The target is a carrier domain-containing protein from Mycobacteriales, and the sequence used here may be just one domain of it. Its binding site is a mostly helical, hydrophobic patch with charged edges, and the binder is a 118-residue nanobody.

Target sequence: MNPAEFHELVVDETSLAIAVDDLKTPLDELPGWDSVYMLKLITAIEQRTGKPVSVSALLDARSLDDVRQAVAA

Starting nanobody: QVQLVESGGGLVQPGGSLRLSCAASGFTFSNAAMTWVRQAPGKGPEWIAVIGDDGGVLRTDSTKGRFTISRDNAKNTLYLQMTSLKPEDTALYYCAKFRRRSEPRSYRGPGTQVTVSS

Co-folded model of the target and the binder:
């Protein structure tokens, strides 16, 4: 999933007002981010890709781009 | 150092209930987002629920609202209340903390076994 597609998925699932460049922003610095959104993203990613996502990679993620890359692998 | 220790698992009949606990130490529990994950034999890990440091909760639809995550920050303890248990719920249940700024990684406990069988 490329960054533009992933950004759209994140906005759709979380309603966050973020730009594509914010995918690299540390999660601790991302306005409005809440770790509960991770469950929404996991569900949407698995539904779209048909592939399970690594729990450890998502728990270790520093940014949304880390989440995107964990899926692409 | 971070420690997470789960308890409360065991053998239970279908339709029964269990309350799992996760005792946390070695970090500021009230600042951490926490999650419960389960792994059934022969399957990959499955997210159950996440609870944020502000108490916000999101749960997976797969348990159809039968499982409730909660936390008691005064006791440094995370809970999973399970009701209407089914044989399909048989799994190793473990708690985990999300990585925070400055931490090298996330952490999980060793897990507590839940077996639902007649």
């Amino acid at each position: 999933m490329n960054p533009a597609e992933f950004h759209e998925l994140v906005v759709d699932e979380t309603s966050l007002a973020i730009a594509v460049d914010d995918l690299k922003t540390p999660l601790d610095e991302l306005p409005g981010w809440d770790s509960v959104y991770m469950l929404k993203l996991i569900t949407a990613i698995e539904q779209r890709t048909g592939k399970p996502v690594s729990v450890s990679a998502l728990l270790d993620a520093r940014s949304l781009d880390d989440v995107r890359q964990a899926v692409a692998a | 150092q971070v420690q997470l220790v789960e308890s409360g698992g065991g053998l239970v009949q279908p339709g029964g209930s269990l309350r799992l606990s996760c005792a946390a130490s070695g970090f500021t529990f009230s600042n951490a987002a926490m999650t419960w994950v389960r792994q059934a034999p022969g399957k990959g890990p499955e997210w159950i629920a996440v609870i944020g440091d502000d108490g916000g909760v999101l749960r997976t639809d797969s348990t159809k609202g039968r499982f409730t995550i909660s936390r008691d920050n005064a006791k440094n303890t995370l809970y999973l209340q399970m009701t209407s248990l089914k044989p399909e719920d048989t799994a190793l249940y473990y708690c985990a903390k999300f990585r925070r700024r400055s931490e090298p990684r996330s952490y999980r406990g060793p897990g507590t076994q839940v077996t639902v069988s007649s």

Residues are numbered sequentially along each chain, not by an antibody scheme. The site's nonpolar residues include V36, M38, L39, I42, V55 and L59, bordered by the acidic D28, D34 and D60. The nanobody meets them with its framework and its CDR2 and CDR3 loops. All structures and effects on binding here are computed predictions, not measurements.

## Variant 1: G52N

Q: Binder G52, in CDR2, only grazes target D34 and V36. Does G52N disrupt association with the target?

A: No, association is predicted to improve. Asparagine rests against target D34 and hydrogen bonds to it, while binder D54 no longer sits close to that like charge. Either effect could help. G52N is carried forward in the running best.

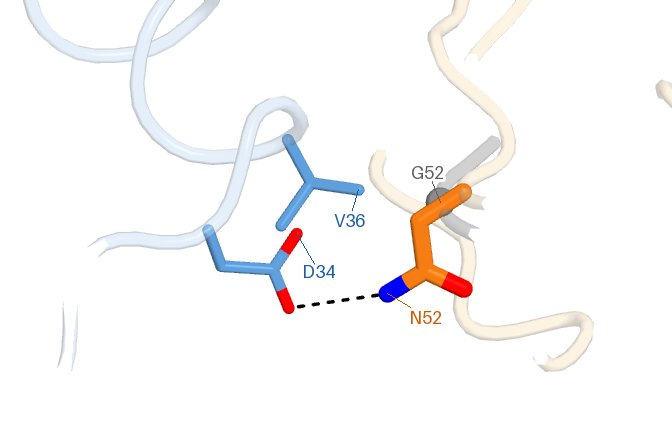
G52N, with the old residue in gray, the new one in orange, and target D34 and V36 in blue. The close-ups each come from a single predicted structure, whose polar contacts are dashed; only those that persist from model to model count as bonds in the text.

## Variant 2: F98I

Q: Binder F98, in CDR3, lies against target S35, M38 and L59. Does the F98I variant retain less affinity than the running best?

A: Yes, it is predicted to retain far less. No reliable bound arrangement emerges. Isoleucine is also hydrophobic, but probably cannot replace the ring's reach and flat surface.

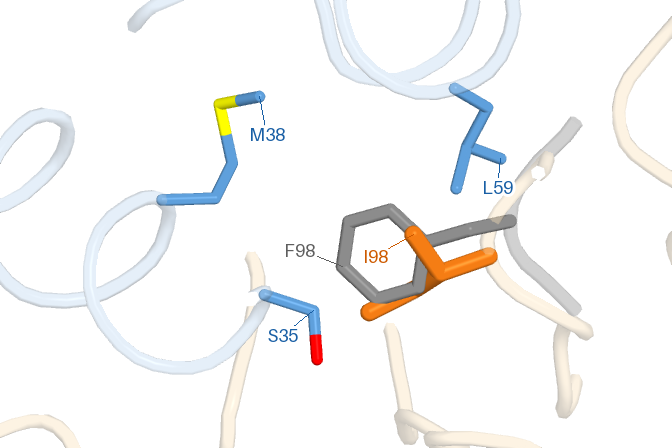
F98I beside target S35, M38 and L59.

## Variant 3: R105P

Q: Binder R105, in CDR3, makes only faint contact with target D60. Is R105P better, worse or a tie?

A: Far worse in the prediction, which cannot place the binder with confidence. Proline restricts the backbone and lacks an amide hydrogen, so it may distort the loop.

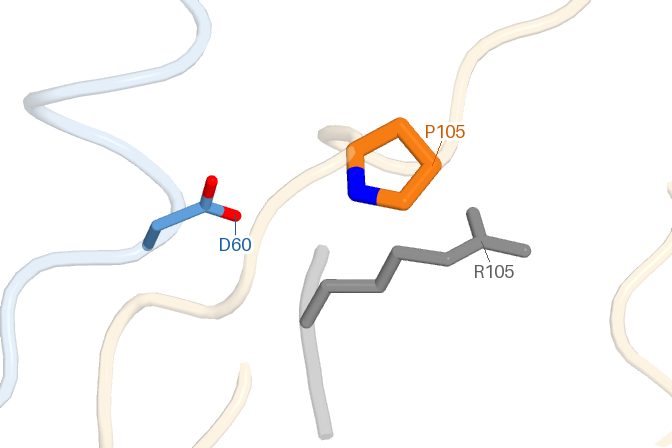
R105P, laid onto the earlier design's pose, near target D60.

## Variant 4: D54S

Q: Binder D54, in CDR2, has no consistent target contact in the running best. Judge D54S: does binding drop?

A: No, predicted binding climbs sharply. Serine has no consistent partner either, so contacts do not explain the gain. Removing a negative charge may ease longer-range repulsion from the acidic target. D54S joins G52N in the running best.

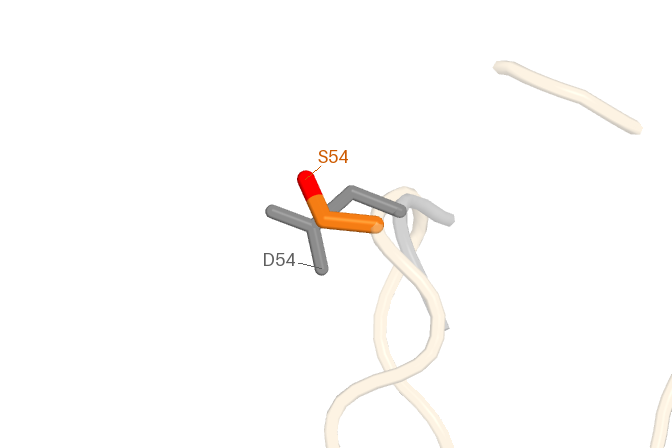
D54S, with no target residue near enough to draw.

## Variant 5: S106H

Q: Binder S106, in CDR3, touches target L59 and hydrogen bonds to target D60 through both backbone and side chain. Does S106H disrupt association?

A: No, modelled association is about the same. Histidine keeps both bonds and lies against target S56, L59 and D60. One polar side chain apparently substitutes for another, with no benefit from the extra bulk. Serine stays.

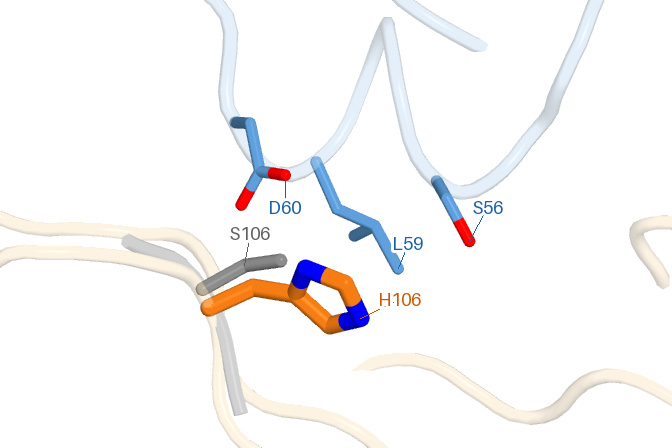
S106H beside target S56, L59 and D60.

## Variant 6: N52M

Q: Binder N52 hydrogen bonds to target D34. Does the N52M variant retain less affinity than the running best?

A: Yes, its computed affinity is far lower. The binder's placement becomes uncertain. Methionine cannot donate that hydrogen bond, and its long nonpolar chain probably fits poorly beside a carboxylate.

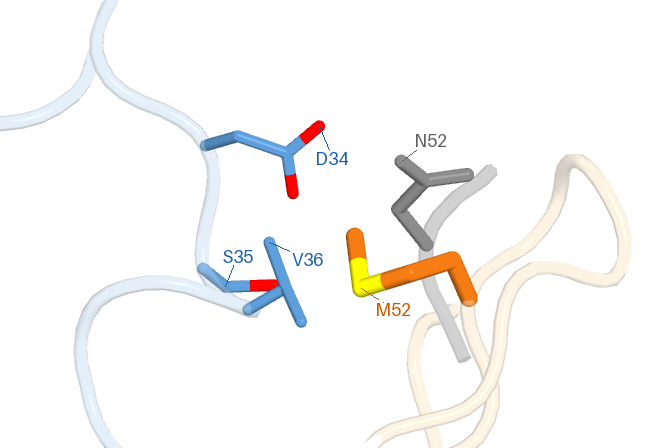
N52M near target D34, S35 and V36.

## Variant 7: N52H

Q: N52H replaces the same partner of target D34 with histidine. Is it better, worse or a tie?

A: Far worse, by prediction, with no trustworthy complex to inspect. Histidine can donate a hydrogen bond, so polarity alone seems insufficient. Its ring may be too bulky or point the donor in an unsuitable direction.

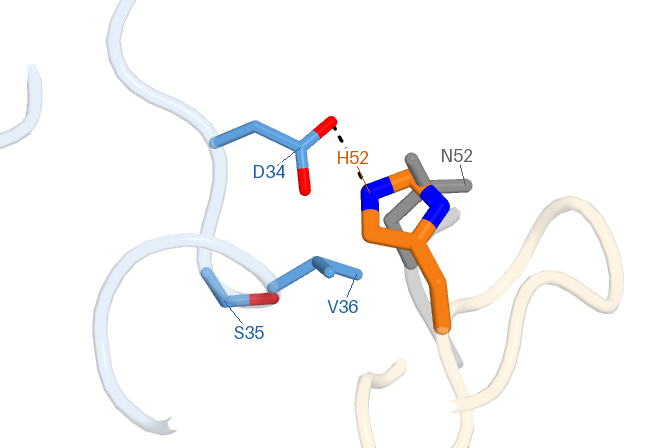
N52H near target D34, S35 and V36.

## Variant 8: R101S

Q: Binder R101, in CDR3, leans on target D28 and forms a salt bridge with target E29. Judge R101S: does binding drop?

A: No, it is expected to hold roughly steady. Serine loses the salt bridge but still touches target D28, hydrogen bonding to it through backbone and side chain. The exchange appears about even, and arginine stays.

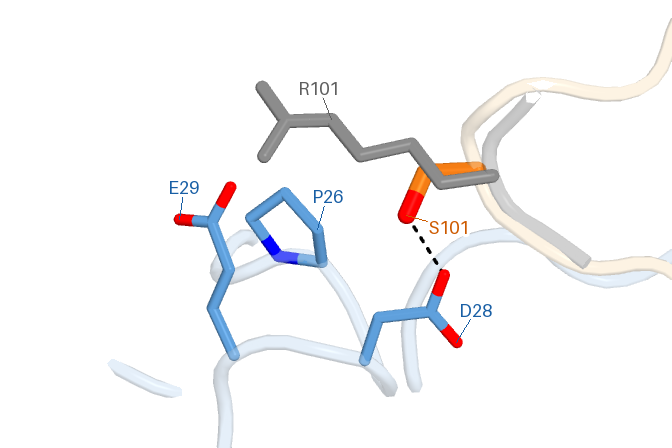
R101S beside target P26, D28 and E29.

## Variant 9: S106A

Q: Binder S106 sits against target L59, with its hydroxyl and backbone bonded to target D60. Does S106A disrupt association?

A: Yes, predicted association weakens. Alanine keeps the backbone bond and contacts target L59 and D60, but the side-chain bond is gone. A methyl group may crowd the carboxylate without offering a polar partner in return.

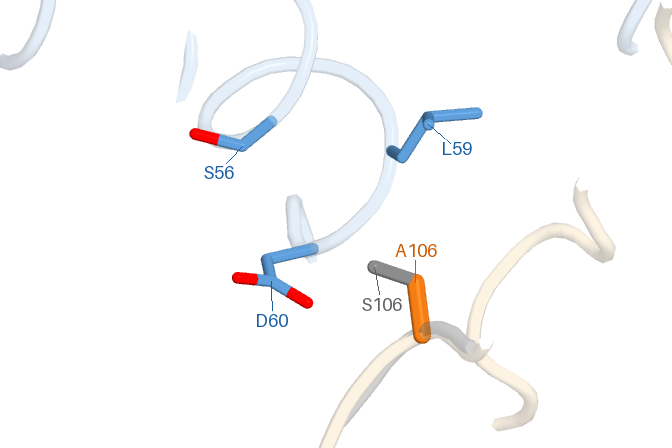
S106A beside target S56, L59 and D60.

## Variant 10: R99Y

Q: Binder R99, in CDR3, shares a backbone-to-backbone hydrogen bond with target L59 and touches target D60 and the like-charged R62. Does the R99Y variant retain less affinity than the running best?

A: Yes, it is predicted to retain far less. Tyrosine keeps those contacts without the repulsion. Elsewhere, binder A96 gains target L59, while binder W47 loses target M38 and L39 and binder F98 loses target S35. These shifts do not clearly explain the loss; arginine's charge may suit the acidic surroundings.

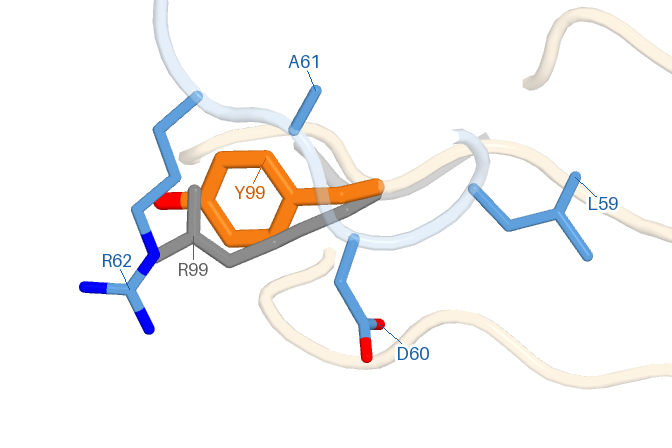
R99Y beside target L59, D60, A61 and R62.

## Variant 11: L58F

Q: Binder L58, in CDR2, nestles among target V36, L39 and K40. Is L58F better, worse or a tie?

A: Worse, as modelled. Phenylalanine keeps target L39 and K40 but loses V36. Binder V50 picks up target S35 and L39, and binder T60 also reaches L39, without making up the difference. Leucine's branched shape probably fits this surface better than a rigid ring.

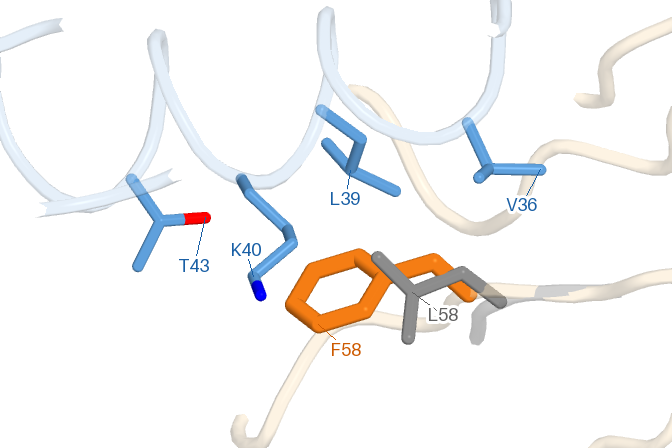
L58F among target V36, L39, K40 and T43.

## Variant 12: S106G

Q: S106G removes the binder side chain that touches target L59 and hydrogen bonds to target D60. Judge this variant: does binding drop?

A: No, predicted binding climbs. Glycine keeps only the backbone bond to target D60. Binder A96, W47 and F98 gain and lose the same contacts as in R99Y, so those shifts alone cannot explain either outcome. Glycine may let the loop settle more comfortably, whereas a side chain here seems to need a hydrogen bond to offset its bulk. S106G joins G52N+D54S in the running best.

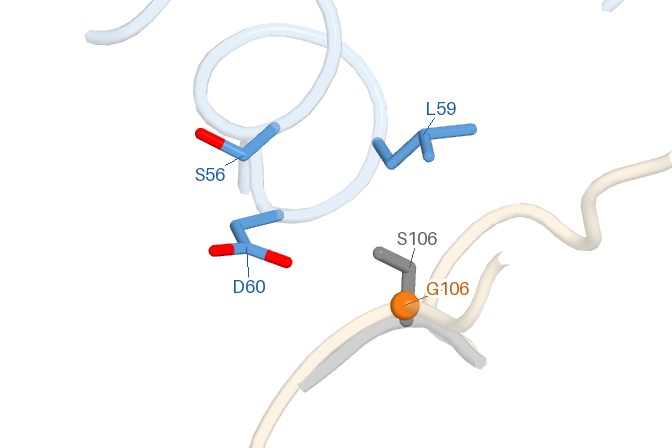
S106G beside target S56, L59 and D60.

## Variant 13: K97V

Q: Binder K97, in CDR3, only brushes target L59. Does K97V disrupt association?

A: Yes, association is predicted to suffer greatly. No dependable pose emerges, and lysine's slight contact does not account for that. It may support the shape of CDR3 in a way that short, branched valine cannot.

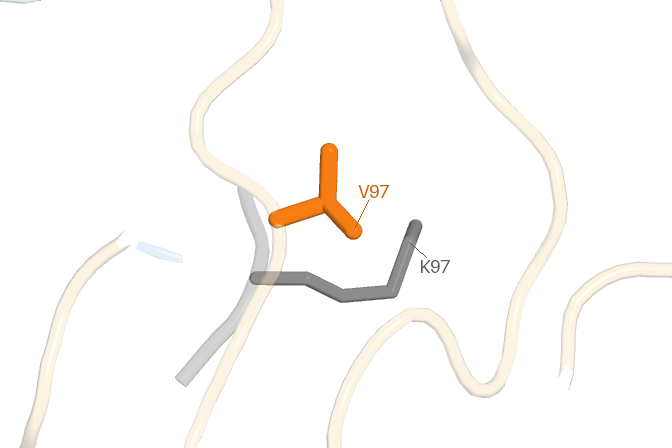
K97V, with no target residue near enough to draw.

## Variant 14: A96L

Q: Binder A96, at the base of CDR3, rests on target L59. Does the A96L variant retain less affinity than the running best?

A: Yes, its modelled affinity is far lower. Leucine reaches target V55 as well as L59, but binder W47 and F98 both lose contact with L59. That target residue's backbone bond also passes from binder R99 to binder G106. The larger side chain probably wedges apart a closely fitted cluster.

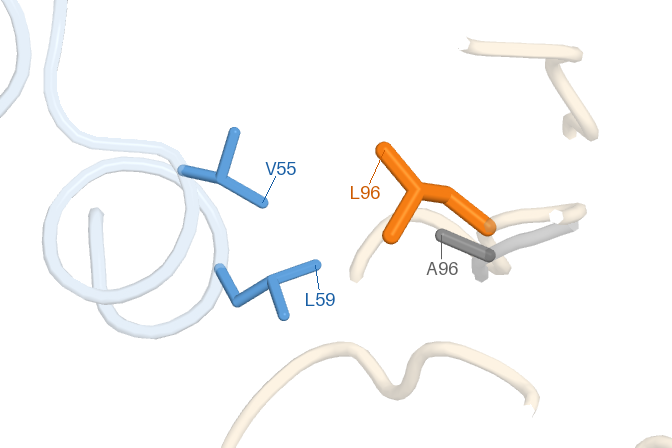
A96L against target V55 and L59.

## Variant 15: R59W

Q: Binder R59, in CDR2, has only marginal contact with target L39. Is R59W better, worse or a tie?

A: Worse in the prediction. Tryptophan hardly engages target L39 either, although binder W47 and T60 now contact it. The contacts leave the decline unexplained, though losing a positive charge may matter against an acidic target.

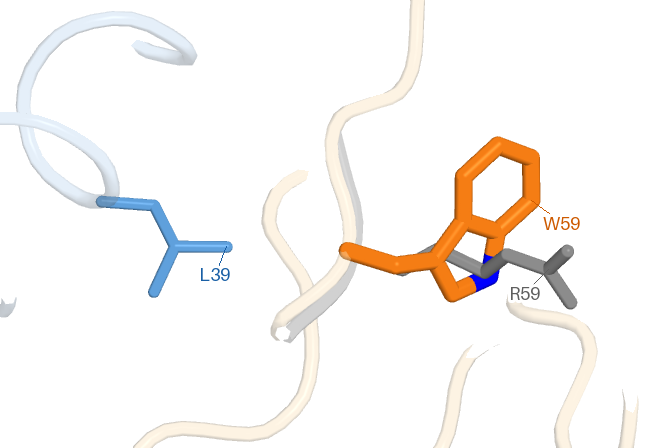
R59W near target L39.

## Variant 16: F98A

Q: In the running best, binder F98 presses against target M38 and L59. Judge F98A: does binding drop?

A: Yes, computed binding drops steeply. Alanine loses target M38 and scarcely reaches L59, and a salt bridge gained between binder R101 and target E29 does not compensate. Together with F98I, this suggests that the position needs a large aromatic surface.

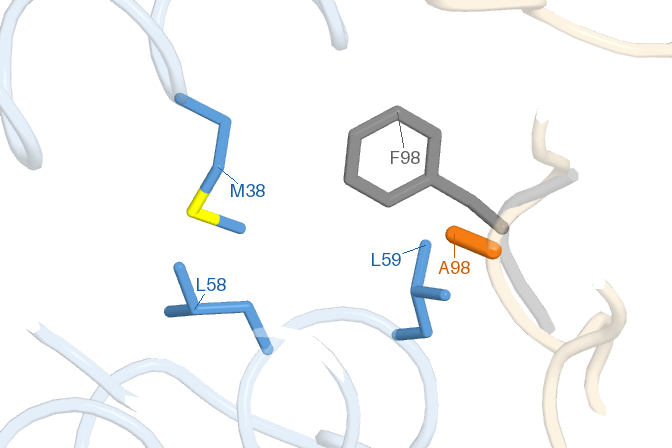
F98A near target M38, L58 and L59.

## Variant 17: Y107M

Q: Binder Y107, in CDR3, just skims target L59. Does Y107M disrupt association?

A: No, predicted association is essentially unaffected. Methionine has equally little contact with target L59, and binder R101 gains a salt bridge to target E29 without evident benefit. The position seems peripheral, and tyrosine stays.

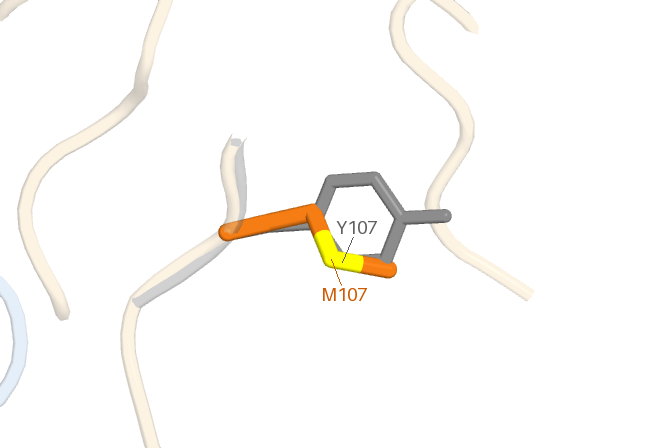
Y107M, with no target residue near enough to draw.

## Variant 18: N52S

Q: Binder N52 now lies against target D34 and V36 and hydrogen bonds to D34. Does the N52S variant retain less affinity than the running best?

A: Yes, it is expected to retain less. Serine loses the bond and only grazes both residues, though binder R101 again pairs with target E29. Serine is probably too short to span the gap that asparagine bridges.

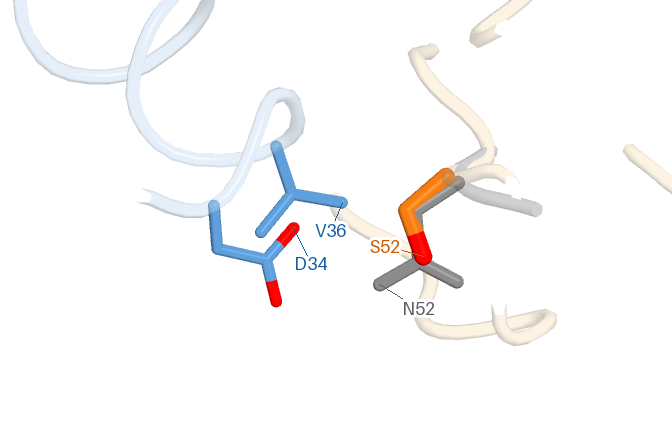
N52S near target D34 and V36.

## What the target wants from a binder

The best design overall is G52N+D54S+S106G, which has a confidently modelled interface and is predicted to bind far better than the start.

Final sequence: QVQLVESGGGLVQPGGSLRLSCAASGFTFSNAAMTWVRQAPGKGPEWIAVINDSGGVLRTDSTKGRFTISRDNAKNTLYLQMTSLKPEDTALYYCAKFRRRSEPRGYRGPGTQVTVSS

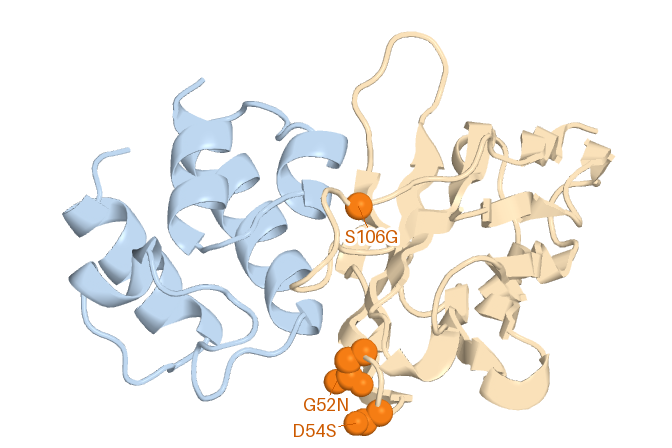
The whole final complex, with the target in pale blue, the binder in pale orange, and G52N+D54S+S106G as orange spheres.

The predictions favor a closely fitted hydrophobic center, with binder W47, A96 and F98 gathered around target L59. Position 98 does best with an aromatic ring and position 96 with a small side chain. Binder L58 suits target V36, L39 and K40 better than phenylalanine does. Binder P45 and Y94 cover target V55, and binder V50 covers target V36, though these three and W47 are untested by mutation.

At the acidic edges, the predictions favor asparagine at binder position 52 to bond with target D34, and neutral serine over aspartate at 54. Binder R99 and G106 hold target L59 and D60 through backbone hydrogen bonds. At 106, glycine leads, serine and histidine follow, and alanine trails. Binder positions 101 and 107 each tolerate the one replacement tried.

The predictions disfavor extra bulk at binder positions 52, 58 and 96, a shorter side chain at 52, and loss of the ring at 98. They also argue for keeping binder R59, K97, R99 and R105, since the replacement tried at each is harmful, even where the original residue hardly meets the target.